The target was pyridoxamine 5'-phosphate oxidase: MSTEEIRAIELLGRVSYGRVATSMRAMPFVAPARHIVTEGRVLLRMHRGLGYHRACNGSVVAYGADNFNSGAEQIWSVQFTGTAEIVEPTEEQLAAFGPEPRTVDDEPFEPVYMRIEPQFVTVHELDYSAGHPAGPADRPVELHSTDHSPEHPGEHSMGRHLHHVA

The starting minibinder was: GVREKITRAEELWEQAKNPNLSREEKIAIMAENYKLYKEVIVEELKGEGSSDATIQSYLLVGAIVHDARLKFVLR

A model of the two together, with the target as the first chain:
Amino acid sequence: MSTEEIRAIELLGRVSYGRVATSMRAMPFVAPARHIVTEGRVLLRMHRGLGYHRACNGSVVAYGADNFNSGAEQIWSVQFTGTAEIVEPTEEQLAAFGPEPRTVDDEPFEPVYMRIEPQFVTVHELDYSAGHPAGPADRPVELHSTDHSPEHPGEHSMGRHLHHVA
Amino acid sequence: GVREKITRAEELWEQAKNPNLSREEKIAIMAENYKLYKEVIVEELKGEGSSDATIQSYLLVGAIVHDARLKFVLR
């Protein structure tokens, strides 16, 4: 395993959630997943209700996780590629996943578990330990309209919930 | 139509996974796959009445998926 892969595995073990991306019938999607790290592999717990697990099974996926919302002075992101496969977790792995949500978008949670072996890992680390902004922008770039019309008060921007936390 | 493009895109993806293909052959297959992939995204979302901004967001995620798949088959 490369140094970057070793670092990525360590970082992934510090957080509980990430996002998996692949395509279903040539349409891309991003779905949230609970993950654990075991033996250099990533195991996911996902909700089966929207069929995302079928699209992922046997497929090449991208997976990403980060600590952007942690408040830490050292911020990181990990992204990798791998083939996802449905598996039956061991009792130890089930315990490591911890409690399940009761519902996902008002449906009872129904878990499915998948294994991914990380490949083509990318790690980015940002160090804010000096308390100085990293550059002219110390916040994510925002798309701005100079008027309020696109985001009218009372207009429903009903984003589809294409992302579930399992 | 769109259904034929979906079927063809899926066939190309299956072809690109053949380890006996040369690097150049995999690149060519994935380029054709990506062209169709983008066409499907645009056509499906326009058919649903999606805004240009929504279409661009889906194309961005599509590019991420394509990059992952290309790296995988060229590994």

All structures and outcomes here were computed predictions, and none was confirmed by experiment.

## Step 1: Position 60

The first substitution changed leucine 60 to aspartate in the binder's third helix, where the leucine had no consistent contact with the target. The result was a large predicted loss, and the starting design remained the incumbent, the best so far. The variant could not be placed reliably, and the contacts did not explain why.

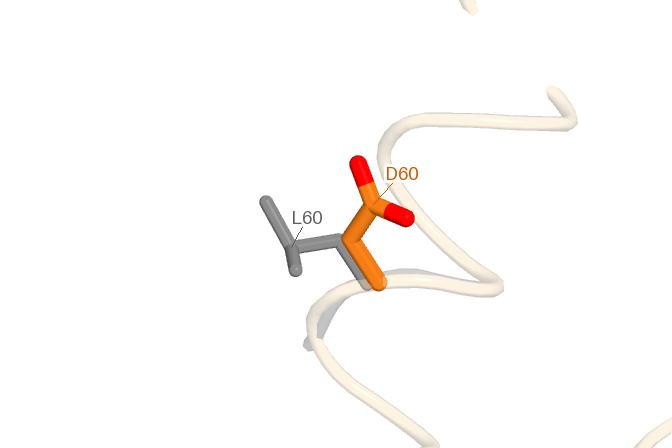
Leucine 60 to aspartate, overlaid on the earlier pose, with the old side chain gray and the new one orange; target residues, blue in other close-ups, are too distant to appear. Here and below, any dashes link polar atoms that lie close in one sampled model; only those that persist from model to model count as bonds in the text.

## Step 2: Position 61

Next door, valine 61 to glutamine replaced a side chain resting on the target's Pro28 and Val30. This was predicted to be strongly deleterious and was dropped. No dependable binding mode emerged, probably because a polar amide suited that nonpolar strand surface poorly.

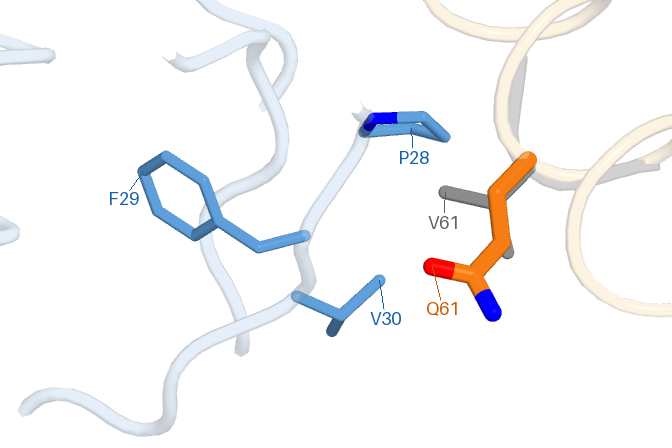
Valine 61 to glutamine, overlaid on the earlier pose beside target Pro28, Phe29 and Val30.

## Step 3: Position 45

In the second helix, leucine 45 to alanine shortened a residue that lay against the target's Met27. The variant was inferior by the score, so the incumbent stayed. Its placement was uncertain, but alanine likely lacked the reach to cover the methionine.

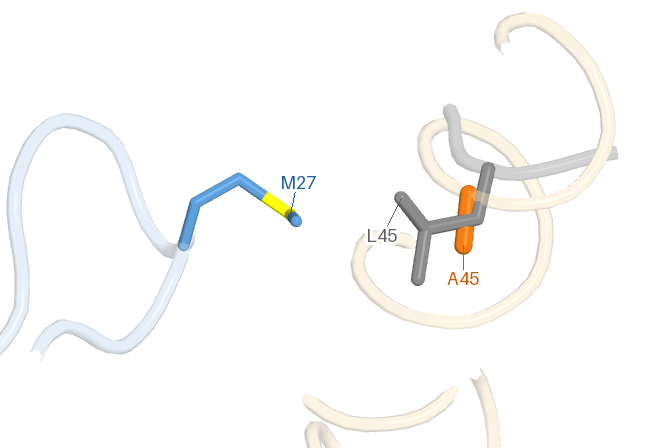
Leucine 45 to alanine beside target Met27.

## Step 4: Position 3

Arginine 3 to glutamate reversed a charge in the first helix, at a position with no regular target partner. A predicted gain made this the new incumbent. Glu3 formed a salt bridge with the target's Arg25, while binder Tyr37 lost its hydrogen bond to target Ser23 and its contact with Pro28. Offering the target's loop an opposite charge apparently outweighed those losses.

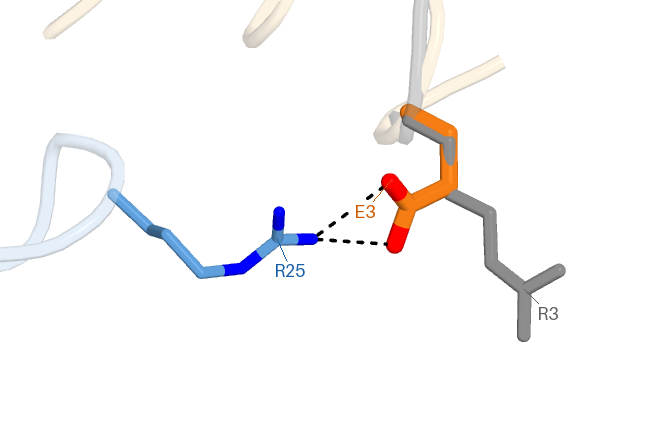
Arginine 3 to glutamate beside target Arg25.

## Step 5: Position 68

Alanine 68 to glutamine enlarged a third-helix residue that sat against the target's Thr81. It was predicted to be damaging and was not kept. The complex was poorly defined, perhaps because the helix approached this strand too closely to accommodate a long side chain.

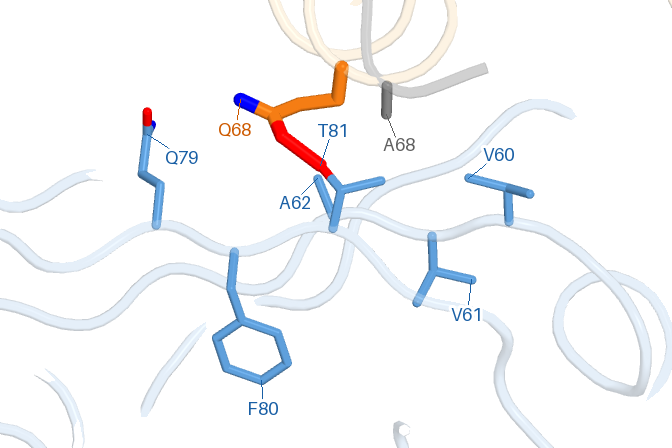
Alanine 68 to glutamine among target residues including Val60, Ala62, Gln79 and Thr81.

## Step 6: Position 65

One helical turn back, valine 65 to glutamine altered the residue covering the target's Ala21 and Thr22. The incumbent was far superior by the score. The variant found no convincing position, plausibly because burying an amide is costly without hydrogen-bond partners to replace water.

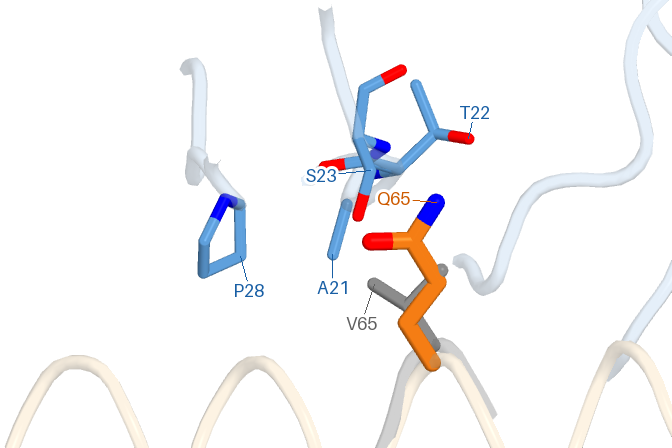
Valine 65 to glutamine, overlaid on the earlier pose near target Ala21, Thr22, Ser23 and Pro28.

## Step 7: Position 75

At the binder's tail, arginine 75 to methionine changed a residue leaning on the target's Phe120. The substitution was predicted to be neutral, and arginine was retained. Met75 touched both Phe120 and Gln119 of the target, suggesting that either long side chain could supply a suitable surface for the ring.

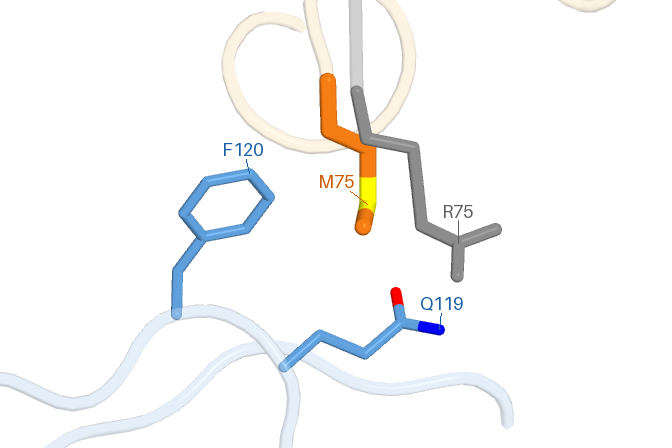
Arginine 75 to methionine beside target Gln119 and Phe120.

## Step 8: Positions 10 and 37

Glutamate 10 to aspartate came with tyrosine 37 to aspartate. In the first helix, Glu10 only grazed the target's Arg25 and Ala26; in the second, Tyr37 rested on that same alanine. The pair brought a large predicted loss and was discarded. No trustworthy complex resulted. Aspartate is short and forms helices poorly, which could have mattered at either site.

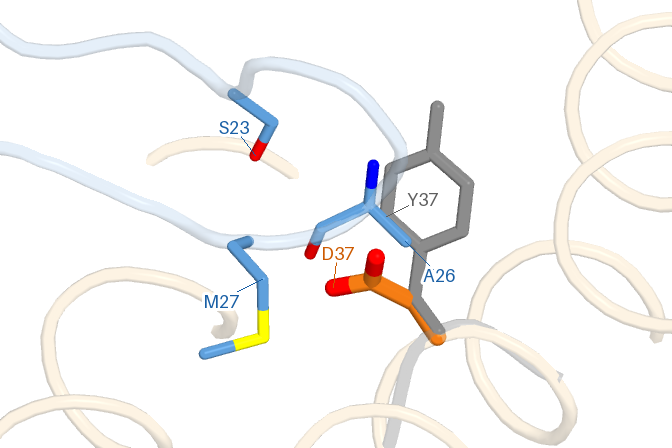
Tyrosine 37 to aspartate, overlaid on the earlier pose near target Ser23, Ala26 and Met27.

## Step 9: Position 61

Valine 61 to isoleucine added a carbon over the target's Pro28 and Val30. It was predicted to be tolerated, without displacing the incumbent. Ile61 kept the same partners. Set beside the glutamine result, this suggested that nonpolar character mattered more here than exact size.

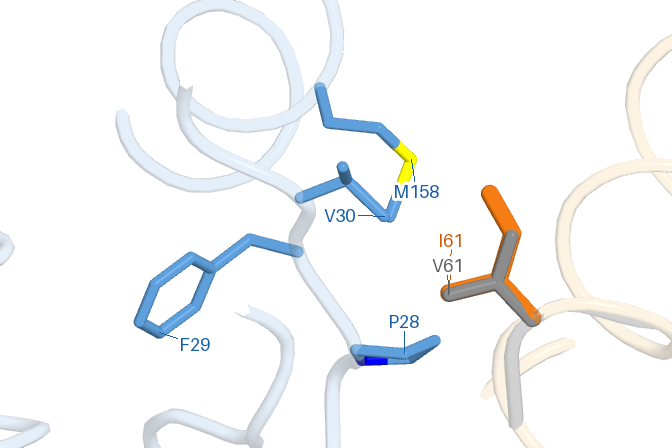
Valine 61 to isoleucine near target Pro28, Phe29, Val30 and Met158, with the old binder overlaid on the new pose.

## Step 10: Position 41

Isoleucine 41 to valine trimmed a second-helix residue nestled against the target's Met27 and Pro28. The two designs were about level by the score, and isoleucine stayed. Val41 still reached both partners, so the extra carbon seemed dispensable.

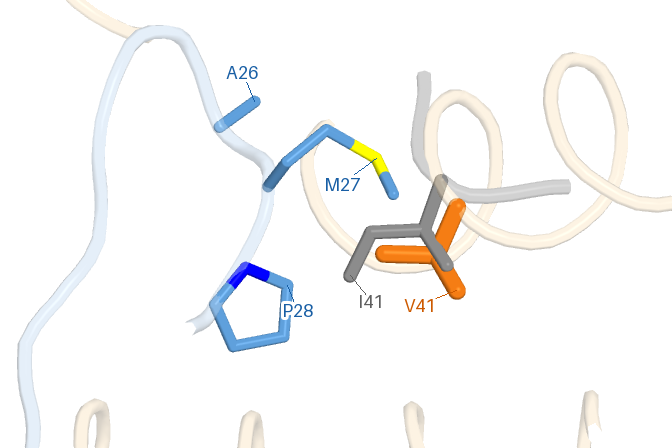
Isoleucine 41 to valine beside target Ala26, Met27 and Pro28.

## Step 11: Position 65

Valine 65 to leucine lengthened the side chain facing the target's Ala21 and Thr22. Predicted to be beneficial, it entered the incumbent. Leu65 kept those contacts and also reached target Pro28, while binder Phe72 picked up target Thr83. In exchange, binder Trp13 left target Val60, binder Val61 left target Val30, and binder Arg69 lost a hydrogen bond to target Thr22. Leucine's longer nonpolar reach may have paid for the rearrangement.

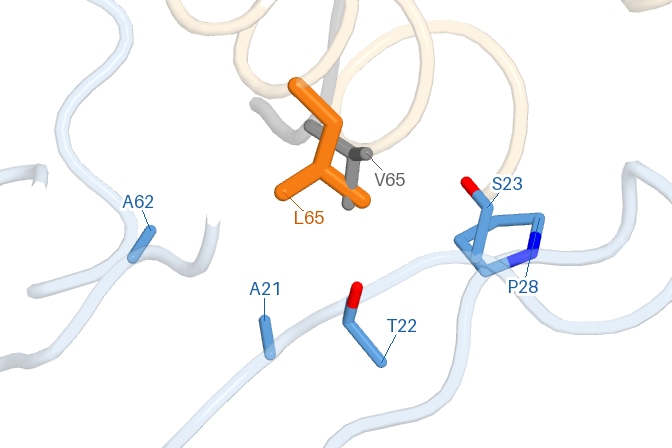
Valine 65 to leucine near target Ala21, Thr22, Ser23, Pro28 and Ala62.

## Step 12: Positions 58 and 65

Tyrosine 58 to leucine was paired with leucine 65 to phenylalanine, both in the third helix. Tyr58 had lain on the target's Met27 and Pro28, and Leu65 on its Ala21, Thr22 and Pro28. Far inferior by the score, the variant was set aside. Its binding mode was unresolved. Phenylalanine may have crowded the strand, or removing tyrosine may have uncovered Met27; the effects could not be separated.

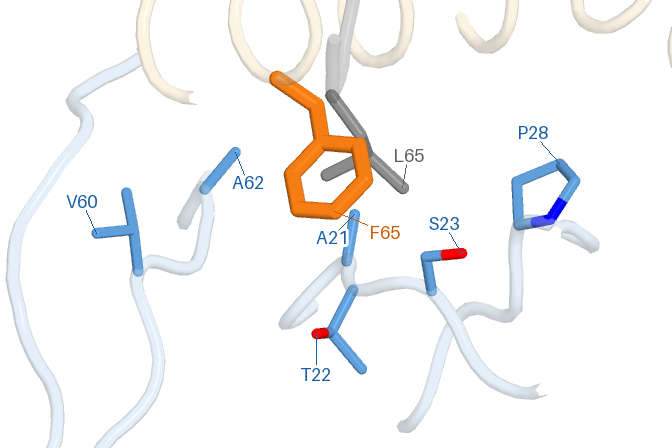
Leucine 65 to phenylalanine among target residues including Ala21, Thr22 and Pro28.

## Step 13: Position 60

Leucine 60 to aspartate returned on the updated incumbent, where the leucine still had no stable target contact. It was again predicted to be severely damaging and was rejected. With no reliable placement, the contacts offered no explanation.

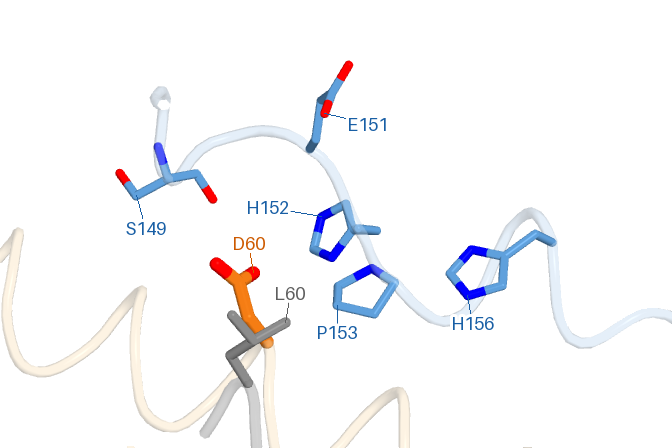
Leucine 60 to aspartate with target Ser149, Glu151, His152, Pro153 and His156.

## Step 14: Position 44

Glutamate 44 to threonine shortened a second-helix residue touching the target's Met27. A large predicted loss left the incumbent in place. Thr44 still touched the methionine, and binder Tyr37 regained its hydrogen bond to target Ser23, along with packing against Ser23 and Pro28. These contacts did not account for the loss.

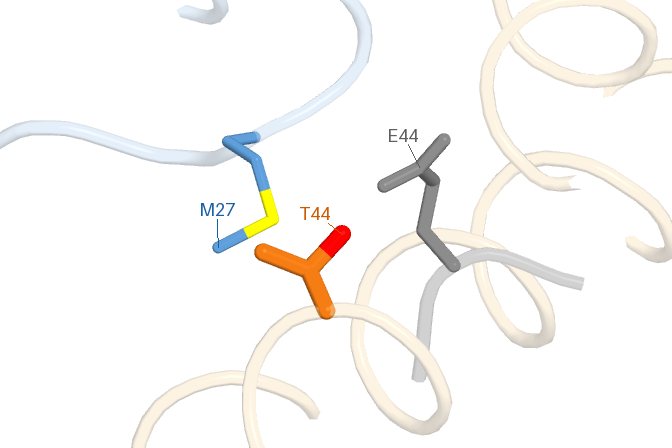
Glutamate 44 to threonine beside target Met27.

## Step 15: Positions 37 and 65

Tyrosine 37 to glutamate accompanied leucine 65 to valine. Tyr37 had contacted the target's Ala26, and Leu65 its Ala21, Thr22 and Pro28. The combination was predicted to be advantageous, and both substitutions were carried forward.

Glu37 stayed on target Ala26, while Val65 gave up target Pro28. Binder Trp13 and Val61 recovered target Val60 and Val30, respectively, and binder Phe72 left target Thr83. Since valine had earlier trailed leucine, glutamate was the likelier source of the gain, perhaps through attraction to the loop carrying target Arg25, although it formed no salt bridge.

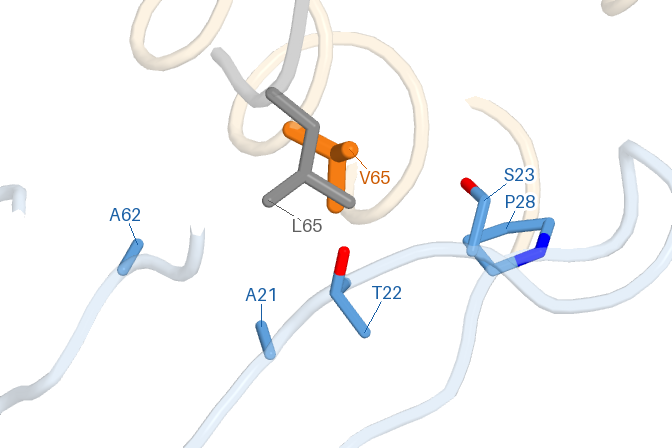
Leucine 65 to valine near target Ala21, Thr22, Ser23, Pro28 and Ala62.

## Step 16: Positions 13, 44, 60 and 63

This step combined tryptophan 13 to tyrosine, glutamate 44 to threonine, leucine 60 to aspartate and alanine 63 to serine. Trp13, in the first helix, had touched target Val60, and Glu44 target Met27; the other two had no lasting partners. The variant was superior by the score and became the incumbent.

Tyr13 only brushed target Val60, Thr44 kept target Met27, and Asp60 and Ser63 remained unengaged. Binder Arg69 gained a hydrogen bond to the backbone of target Ser23, and binder Phe72 gained target Thr81 and Gly82. The third helix may have settled differently, but no single substitution could be credited. Two of them had caused large predicted losses alone, so their effects evidently depended on the surrounding sequence.

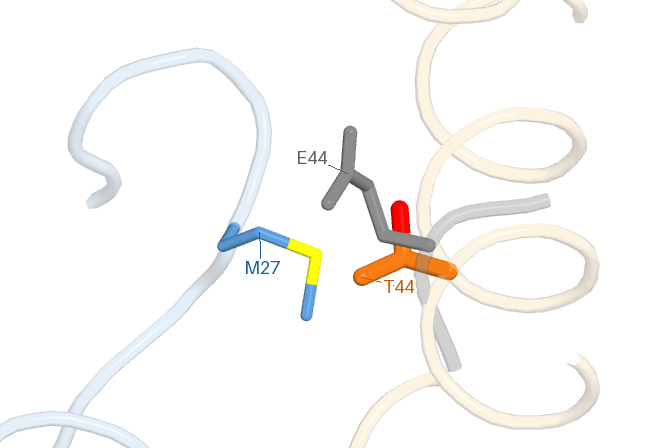
Glutamate 44 to threonine, one of this step's substitutions, beside target Met27.

## Step 17: Positions 37, 40, 45 and 58

Glutamate 37 to glutamine, valine 40 to asparagine, leucine 45 to isoleucine and tyrosine 58 to glutamate were made together. Glu37 and Val40 had rested on the target's Ala26, Leu45 on its Met27, and Tyr58 on its Met27, Pro28 and Leu162. The set was predicted to be strongly deleterious and was not adopted. No well-defined complex appeared. Losing nonpolar cover over target Ala26 through Pro28 was a plausible cause, though individual contributions remained unknown.

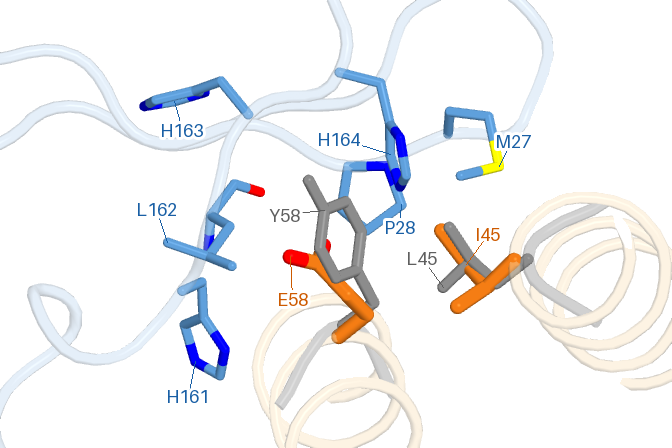
Tyrosine 58 to glutamate and leucine 45 to isoleucine, overlaid on the earlier pose near target Met27, Pro28 and His161 through His164.

## The resulting design

The overall best came from step 16. It was far superior to the start by the score, had a confidently predicted interface, and carried Glu3, Tyr13, Glu37, Thr44, Asp60 and Ser63.

Its sequence was: GVEEKITRAEELYEQAKNPNLSREEKIAIMAENYKLEKEVIVETLKGEGSSDATIQSYLDVGSIVHDARLKFVLR

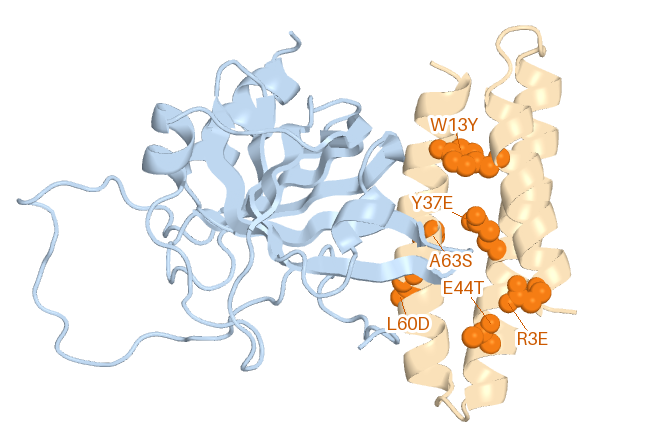
The final complex, with the target pale blue, the binder pale orange and side chains that differ from the start as orange spheres.

## What this target wanted

The predictions favored nonpolar cover for the target's Ala26, Met27 and Pro28, supplied by binder Val40, Ile41, Leu45, Tyr58 and Val61. Valine and isoleucine both served at positions 41 and 61, while leucine was preferred to alanine at 45. Binder position 65 suited valine or leucine against target Ala21 and Thr22, and position 68 suited a small alanine against target Thr81.

Around that core, the favored design placed an acid at position 3 opposite target Arg25, and glutamate at 37 beside target Ala26. Binder Arg69 hydrogen-bonded to target Thr22 and Ser23. The ring of binder Phe72 spanned target Val60, Thr81 and Phe120, with the long side chains of binder Lys71 and Arg75 also meeting Phe120.

The predictions disfavored glutamine at binder positions 61, 65 and 68, and both combinations that removed Tyr58. Thr44 and Asp60 were best avoided as lone substitutions, having been tolerated only together, within a larger set of changes.